The site on this bacterial histidine phosphatase family protein posed a mixed chemical problem. Exposed nonpolar side chains on its helices and loops lay among lysines, an arginine and glutamates, so a binder had to cover greasy surface while accommodating charges of both signs.

Target sequence: MKELCLVRHAKSSWKYPKLDDFERPLNKRGQKNAPFMGKILHQLEFTPDLIITSPASRAAMTARIFAFEIKYPLESILYLSSVYESNERNLIQLLRELDDNLEKIMLVGHNPALTHLANNIGDYPISNLPTSGVFCVALGITSWSGIKNNAGKLKYFEFPKKHA

Starting design, a 67-residue minibinder that faced the site with three β-strands: EDFEIYLVMVLEDLSGNKLYFFIIETEEGAYSYFAEVDKDGNIYLNNKPGLTKEIAEKIKEIIKKEQ

This is the structural model for those sequences.
């Protein structure tokens, strides 16, 4: 069965005015929360076959931190520009094109697209996917091409404040 | 000397492997970068456009000083 783990990038910094939006790194809170959430995913024994991320620094840094914590090879992370400034329809189409040998996918990206996607495919409505938040669904499909509305059942919804 | 390197974060696992995050500022702009260091101290730099030999050597200096 297919599994999809949606991750909103950790909190980013506005401290560096010379950096454009694409290059903004995590702030101190994001630097604390991303490793913490990666450790939670490690404790849950989440082992993705592929991590896909927006190449924007805040998303890429979050993906690298999560990969480091769950022992996923950093060189295996897939950076797709189509995840940056995307929408739920484009993300669904990207997912439909995935190789069916891939069973467990982590997708690191941005709101509002990720919140919309979580509500579209999951069975657990949320008002917001928080920064560093993880929304993981088990999909009742055998092929990624079959992903559709309400295809998933929530496995877990984890975020920093849940563990404060 | 036409660049500045800022160390943003260091992350270490229980095995002693480390992940270093930097901001690199050049005359052409600024970008983020990361480097891996294994438990034995070996430094692995990934390719990125604009990563010159001078910048790479300075990154290695910063990492060795932090060790």
């Amino acid at each position: 069965m297919k599994e999809l783990c949606l991750v909103r990038h950790a909190k980013s910094s506005w401290k560096y005015p010379k950096l454009d939006d694409f290059e903004r790194p995590l702030n101190k809170r994001g630097q604390k929360n991303a490793p913490f959430m990666g450790k939670i995913l490690h404790q849950l024994e989440f082992t993705p076959d592929l991590i896909i991320t927006s190449p924007a620094s805040r998303a890429a840094m979050t993906a690298r931190i999560f990969a480091f914590e769950i022992k996923y090879p950093l060189e295996s992370i897939l950076y797709l520009s189509s995840v940056y400034e995307s929408n739920e329809r484009n993300l669904i189409q990207l997912l439909r094109e995935l190789d069916d040998n891939l069973e467990k996918i982590m997708l690191v990206g941005h709101n509002p697209a990720l919140t919309h996607l979580a509500n579209n495919i999951g069975d657990y409505p949320i008002s917001n996917l928080p920064t560093s938040g993880v929304f993981c669904v088990a999909l009742g499909i055998t092929s990624w091409s079959g992903i559709k509305n309400n295809a998933g059942k929530l496995k877990y919804f984890e975020f920093p404040k849940k563990h404060a | 000397e036409d660049f500045e390197i800022y160390l943003v974060m260091v992350l270490e696992d229980l095995s002693g492997n480390k992940l270093y995050f930097f901001i690199i500022e050049t005359e052409e702009g600024a970008y983020s970068y990361f480097a891996e260091v294994d438990k034995d101290g070996n430094i692995y730099l990934n390719n990125k456009p604009g990563l010159t030999k001078e910048i790479a050597e300075k990154i290695k200096e910063i990492i060795k000083k932090e060790q």

All structures and effects described here came from computational prediction, and real binding may differ. Every mutation was in the binder, and each mutant was built on and compared with the baseline, the best design up to that point.

## Mutant 1: Y31F

Tyr31, on strand 3, only grazed the target's Leu19 and Glu23. With Y31F in the sequence, predicted affinity was about unchanged, and the baseline stayed. Phenylalanine made the same marginal contacts, suggesting that the hydroxyl had contributed little.

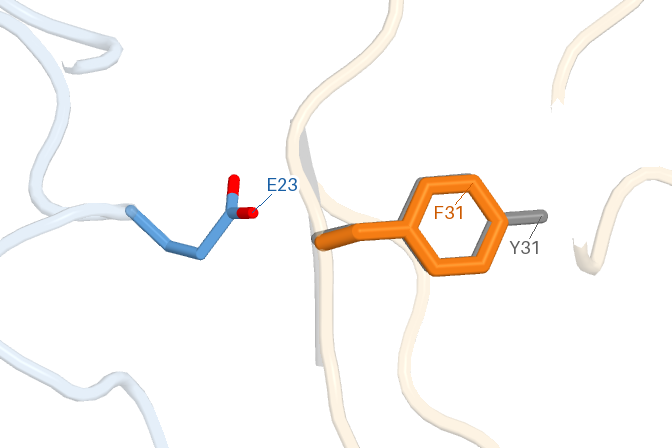
Y31F near the target's Glu23, with the old side chain in gray, the new one in orange and target residues in blue. Dashes in these pictures mark polar contacts in a single prediction; the discussion ignores those that don't recur across predictions.

## Mutant 2: S32T, N46Q, E66N

Ser32, on strand 3, made a backbone hydrogen bond to the target's Glu23 and a hydrogen bond to its Ser57. Asn46 in a loop and Glu66 in the helix had no lasting contact. With these mutations, the target was expected to be held more tightly, and all three entered the baseline.

Thr32 kept both bonds, added another to Glu23 and packed against Ser57. Nearby, binder Ala30 gained the target's Lys18, while binder Ile23 lost its Pro25. Threonine retains the hydroxyl and adds a methyl that suits a strand, making it the likeliest contributor, though it was not tested alone.

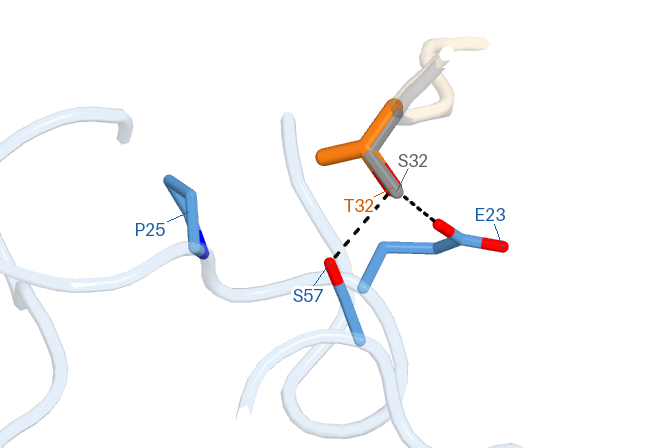
S32T with the target's Glu23, Pro25 and Ser57.

## Mutant 3: V8L

Val8, on strand 1, barely reached the target's Gln31 and Met61. V8L improved modelled affinity and was carried forward. Leucine packed against both residues and also Pro25, so its extra length probably filled space that valine had left open.

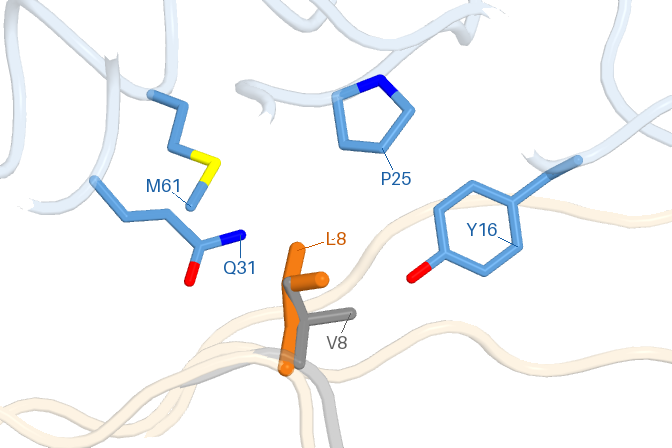
V8L with the target's Tyr16, Pro25, Gln31 and Met61.

## Mutant 4: K18S, E28K, Y31F

Binder Lys18, on strand 2, brushed the target's Phe68, and Tyr31 brushed its Leu19 and Glu23. Loop residue Glu28 made no steady contact. The prediction placed this mutant above the baseline, and all three mutations were kept.

The new side chains added no contacts, although binder Met9 and Asn17 regained packing on the target's Pro35 and Phe68, respectively. Y31F alone had been neutral, which pointed to the other two mutations or the combination, but the contacts gave no clear mechanism.

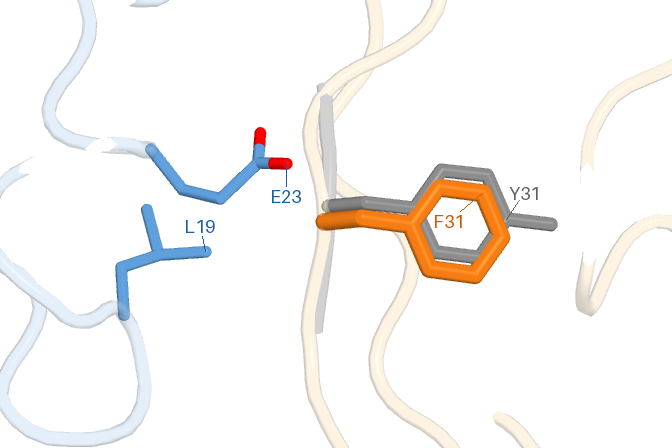
Y31F with the target's Leu19 and Glu23.

## Mutant 5: Y6E, N17Y, F34Y

Tyr6, on strand 1, had no stable contact. Asn17, on strand 2, lay against the target's Phe68, and Phe34, on strand 3, against its Arg64 and Leu74. Introducing these mutations lowered predicted binding, and they were dropped.

Glu6 hydrogen-bonded to the target's Tyr16, Tyr17 stayed on Phe68, and Tyr34 retained only Arg64. Binder Leu8, Met9 and Glu25 each lost some packing, while Ile23 gained some. The scattered losses may have outweighed the new bond, but no single mutation could be blamed.

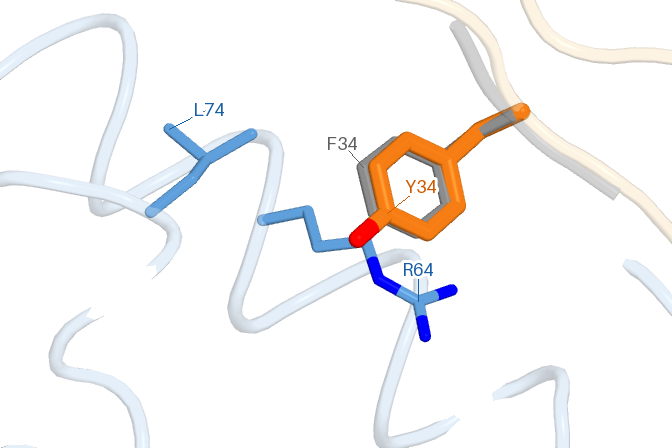
F34Y with the target's Arg64 and Leu74.

## Mutant 6: E12S

Glu12, on strand 1, hardly met the target's Phe68. In the model, binding after E12S moved neither up nor down, so the baseline stood. Serine was equally peripheral, as expected for a side chain between two target-facing positions on a strand.

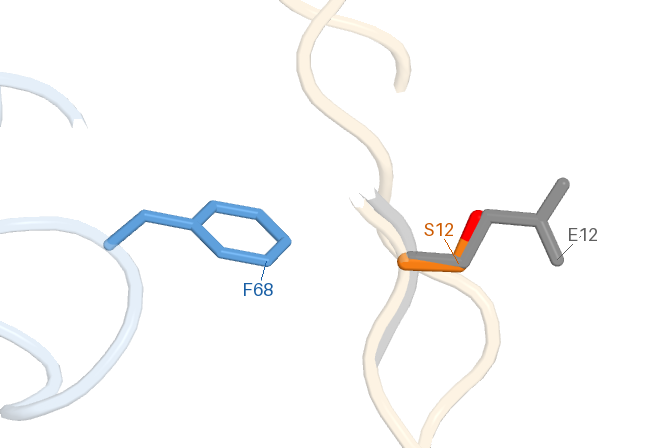
E12S near the target's Phe68.

## Mutant 7: E12I, I23D, F31M

Ile23, on strand 2, packed against the target's Tyr16 and Leu19, whereas Glu12 and Phe31 were marginal. Once these mutations were in, predicted affinity was far lower, and none was kept.

Ile12 and Met31 remained marginal, but Asp23 held no steady contact. Binder Leu8 also lost the target's Pro25 and Gln31, and Asn17 lost its Phe68. Putting a carboxylate against a nonpolar patch was the most plausible cause.

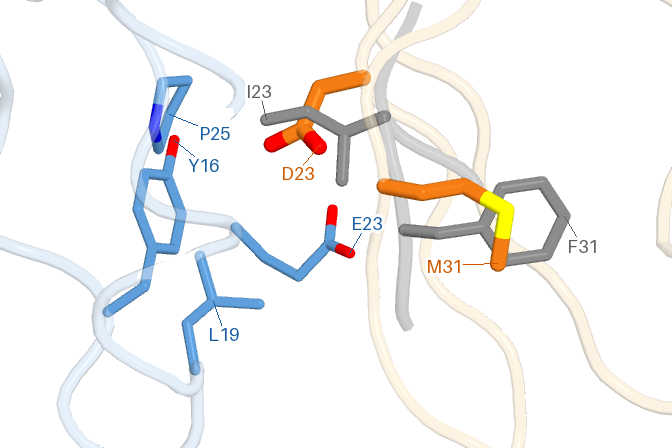
I23D and F31M with the target's Tyr16, Leu19, Glu23 and Pro25.

## Mutant 8: F34R

Phe34 rested on the target's Arg64 and Leu74. With F34R, the target was predicted to be held much more weakly, and the mutation was rejected. Arginine still packed on Arg64 but brought two positive charges together, so repulsion was a likely cause. The Leu74 contact disappeared, as did binder Met9's packing on the target's Met61.

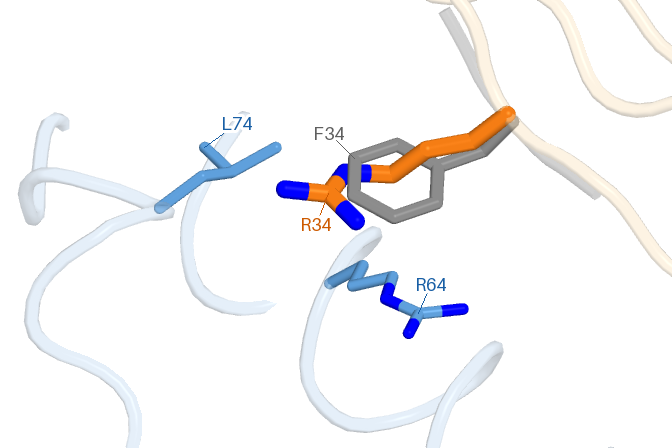
F34R with the target's Arg64 and Leu74.

## Mutant 9: F34W

The same Phe34, spanning the target's Arg64 and Leu74, became tryptophan. F34W left modelled affinity roughly as it was and was not adopted. Trp34 packed on Arg64 alone, suggesting that an uncharged ring against that arginine mattered more than reaching Leu74.

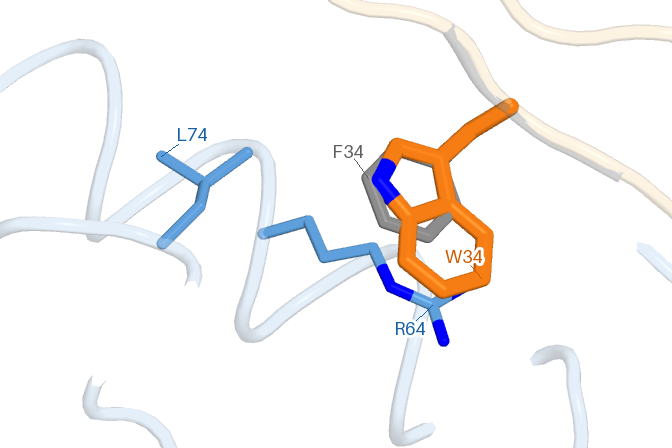
F34W with the target's Arg64 and Leu74.

## Mutant 10: M9V, E36Q, K48R

Met9, on strand 1, covered the target's Gln31, Pro35, Met61 and Ile65. Glu36, on strand 3, packed on its Leu74 near the like-charged Glu75, and loop residue Lys48 formed a salt bridge with its Glu23. The prediction put this mutant about level with the baseline, which was retained.

Val9 kept only Gln31, Arg48 lost the salt bridge, and binder Leu8 lost Gln31 and Met61. Gln36 kept Leu74 without the charge conflict. That relief may have offset the losses, but the contacts did not readily explain the tie.

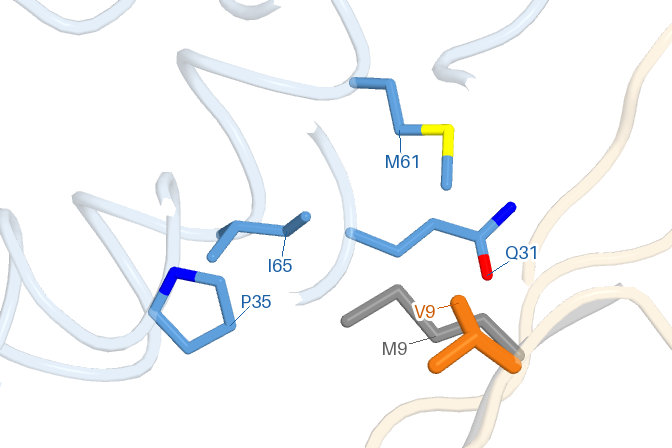
M9V with the target's Gln31, Pro35, Met61 and Ile65.

## Mutant 11: F34Y, E36V, K60V

Phe34 and Glu36 shared the target's Leu74, with Phe34 also on Arg64, while Lys60 in the helix had no lasting contact. Introducing the three mutations left predicted binding essentially intact, and the baseline stayed. Tyr34 kept Arg64, but Val36 barely reached Leu74. As with tryptophan, a ring on Arg64 seemed sufficient, which made F34Y a less likely cause of the decline in mutant 5.

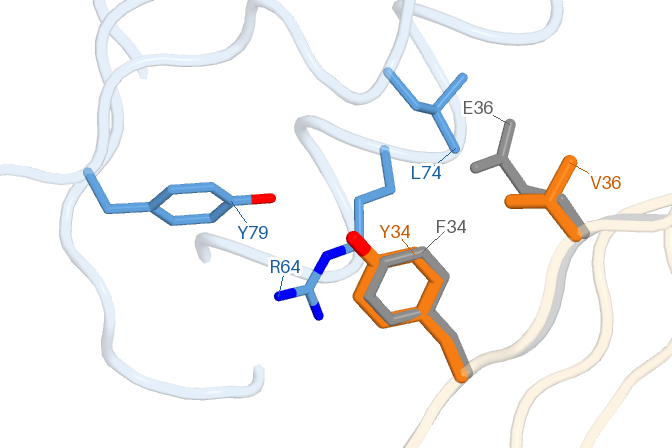
F34Y and E36V with the target's Arg64, Leu74 and Tyr79.

## Mutant 12: L8V, E25Q, E36V

Leu8 packed on the target's Pro25, Gln31 and Met61, and Glu36 on its Leu74. Glu25, on strand 2, formed a salt bridge with the target's Lys18. Modelled binding moved downward, and the mutations were discarded.

All three replacements barely touched their partners, and binder Phe34 also lost Leu74. Reversing V8L probably contributed, given mutant 3, and the missing salt bridge may have added to the cost.

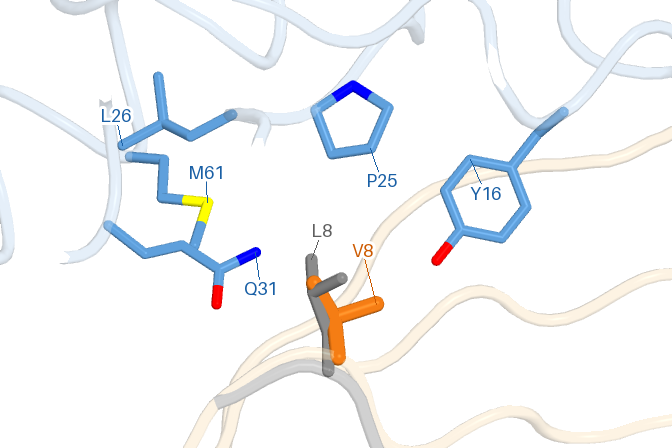
L8V with the target's Tyr16, Pro25, Leu26, Gln31 and Met61.

## Mutant 13: E12Q, L19M, E25I

Binder Leu19, on strand 2, sat against the target's Arg64, Phe68 and Leu74. Glu12 skimmed Phe68, and Glu25 paired with the target's Lys18. With these mutations in place, expected affinity was lower, so the baseline was kept.

Gln12 and Met19 preserved the old contacts, although binder Phe34 lost Leu74. Ile25 packed on Lys18 but could not form a salt bridge. That loss, shared with mutant 12, was a plausible cause, though neither mutant isolated it.

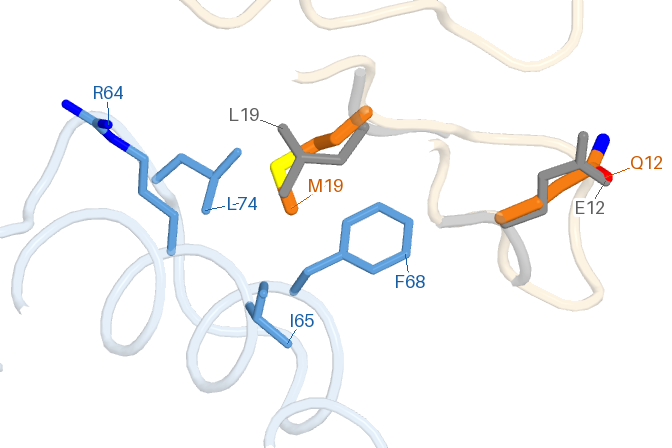
L19M and E12Q with the target's Arg64, Ile65, Phe68 and Leu74.

## Mutant 14: F21R, E25D, F31H

Phe21, on strand 2, lay centrally on the target's Met61, Arg64 and Ile65. Glu25 paired with its Lys18, and Phe31 was peripheral. The target was predicted to be held far more weakly, and the mutant was set aside.

The model could not place the binder reliably, so new contacts could not be read. Burying an arginine among nonpolar residues and beside Arg64 was the likeliest problem.

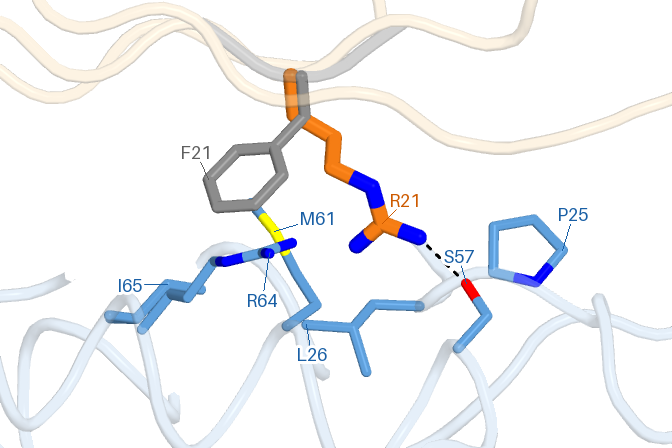
F21R with the target's Pro25, Leu26, Ser57, Met61, Arg64 and Ile65.

## Mutant 15: L8Y, S18E, F31M

Leu8 fitted among the target's Pro25, Gln31 and Met61, while Ser18 and Phe31 made only glancing contacts. These mutations greatly weakened predicted affinity and were not kept. Tyr8 retained Pro25 and Met61 but lost Gln31, and Glu18 and Met31 stayed marginal. Tyrosine may have been too bulky, although so small a change in contacts did not account for the size of the drop.

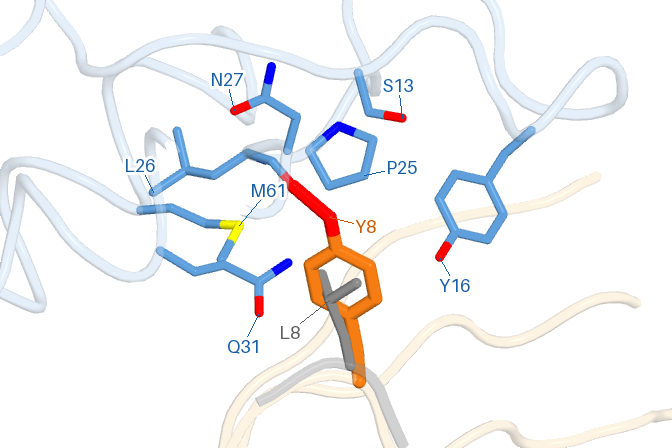
L8Y with the target's Ser13, Tyr16, Pro25, Leu26, Asn27, Gln31 and Met61.

## Mutant 16: D13T, F21L, F34S

Asp13, on strand 1, packed on the target's Phe68 and formed a salt bridge with its Lys71. Phe21 and Phe34 together covered its Met61, Arg64, Ile65 and Leu74. The prediction placed this mutant far below the baseline, and it was dropped. No dependable binding arrangement emerged. Removing both rings and a salt bridge probably took away too much at once.

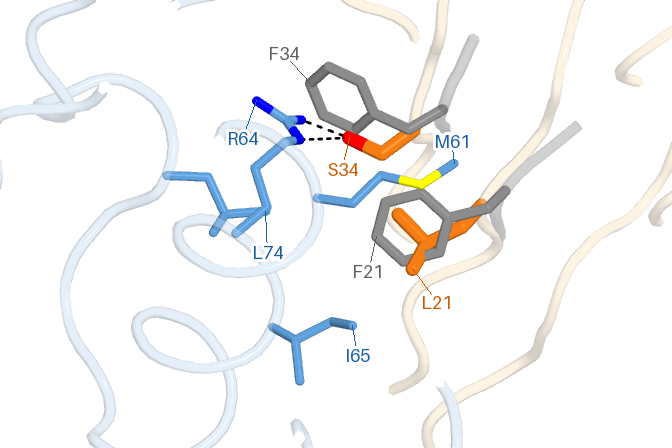
F21L and F34S with the target's Met61, Arg64, Ile65 and Leu74.

## Mutant 17: I23V, T32E, E36V

Ile23 touched the target's Tyr16 and Leu19, Thr32 hydrogen-bonded to its Glu23 and Ser57, and Glu36 packed on its Leu74. Introducing these mutations sharply lowered predicted binding, and the baseline stood.

Val23 added the target's Pro25, and Val36 barely reached Leu74. Glu32 kept the backbone bond and gained Met61 packing and a salt bridge to Arg64, but lost the hydroxyl's hydrogen bonds. Binder Leu8, Met9 and Asn17 also lost packing. A long, charged residue near the target's Glu23 may have cost more than its salt bridge repaid.

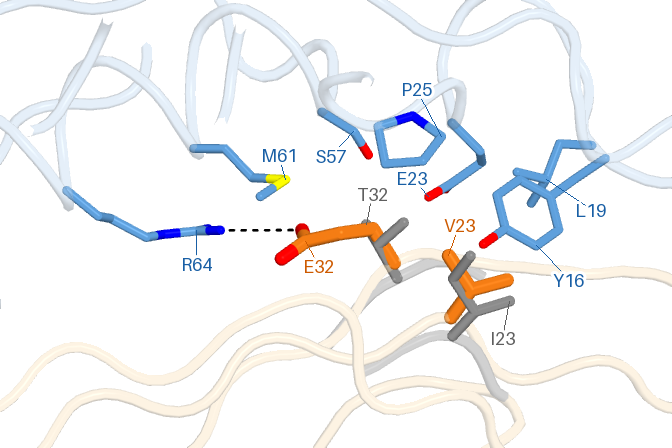
T32E and I23V with the target's Tyr16, Leu19, Glu23, Pro25, Ser57, Met61 and Arg64.

## Mutant 18: L11M, E12D, F34Y

Leu11, on strand 1, packed on the target's Pro35, Ile65 and Phe68. Glu12 grazed Phe68, and Phe34 lay on Arg64 and Leu74. In the model, binding hardly moved, and the baseline was unchanged. Met11 kept leucine's partners and added Glu69, while Asp12 and Tyr34 matched the old contacts. These conservative changes apparently preserved the fit.

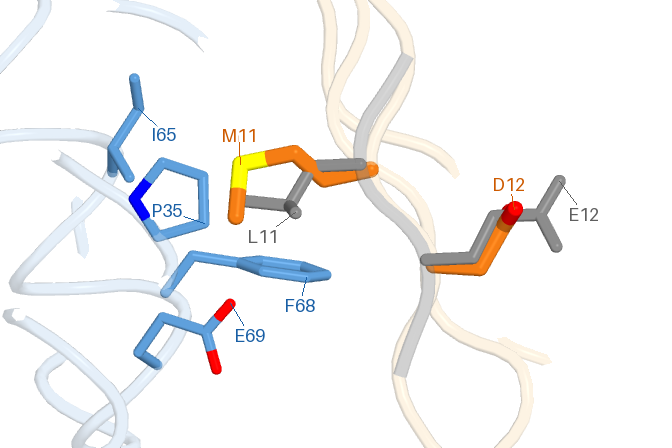
L11M and E12D with the target's Pro35, Ile65, Phe68 and Glu69.

## What the predictions favored

The best design was mutant 4, carrying V8L, K18S, E28K, Y31F, S32T, N46Q and E66N. It was predicted to bind far better than the start, with a confidently modelled interface.

Final sequence: EDFEIYLLMVLEDLSGNSLYFFIIETEKGAFTYFAEVDKDGNIYLQNKPGLTKEIAEKIKEIIKKNQ

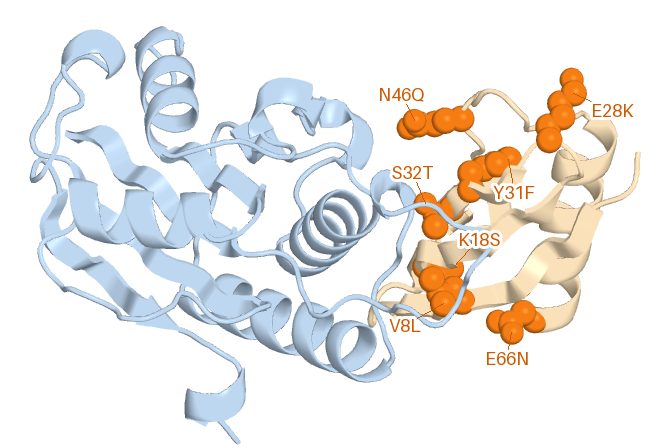
The final complex, with the target in pale blue, the binder in pale orange and side chains that differ from the start as orange spheres.

The predictions favored a nonpolar sheet face over the target's Met61, Ile65 and Phe68, supplied by binder Leu8, Met9, Leu11, Leu19 and Phe21, with Ile23 covering the target's Tyr16 and Leu19. Position 8 did best with leucine, the only gain traced to a single mutation, while positions 9 and 11 appeared more forgiving. Position 34 suited an uncharged aromatic ring against the target's Arg64, and position 32 a small hydroxyl-bearing side chain for its Glu23 and Ser57.

At the rim, binder Asp13, Glu25 and Lys48 paired with the target's Lys71, Lys18 and Glu23, respectively, and every mutant that replaced Glu25 fared worse. The clearest thing to avoid was positive charge beside Arg64. Mutants with several changes also argued, less directly, against charge at binder positions 21, 23 and 32, a bulky ring at position 8, and shrinking both central phenylalanines.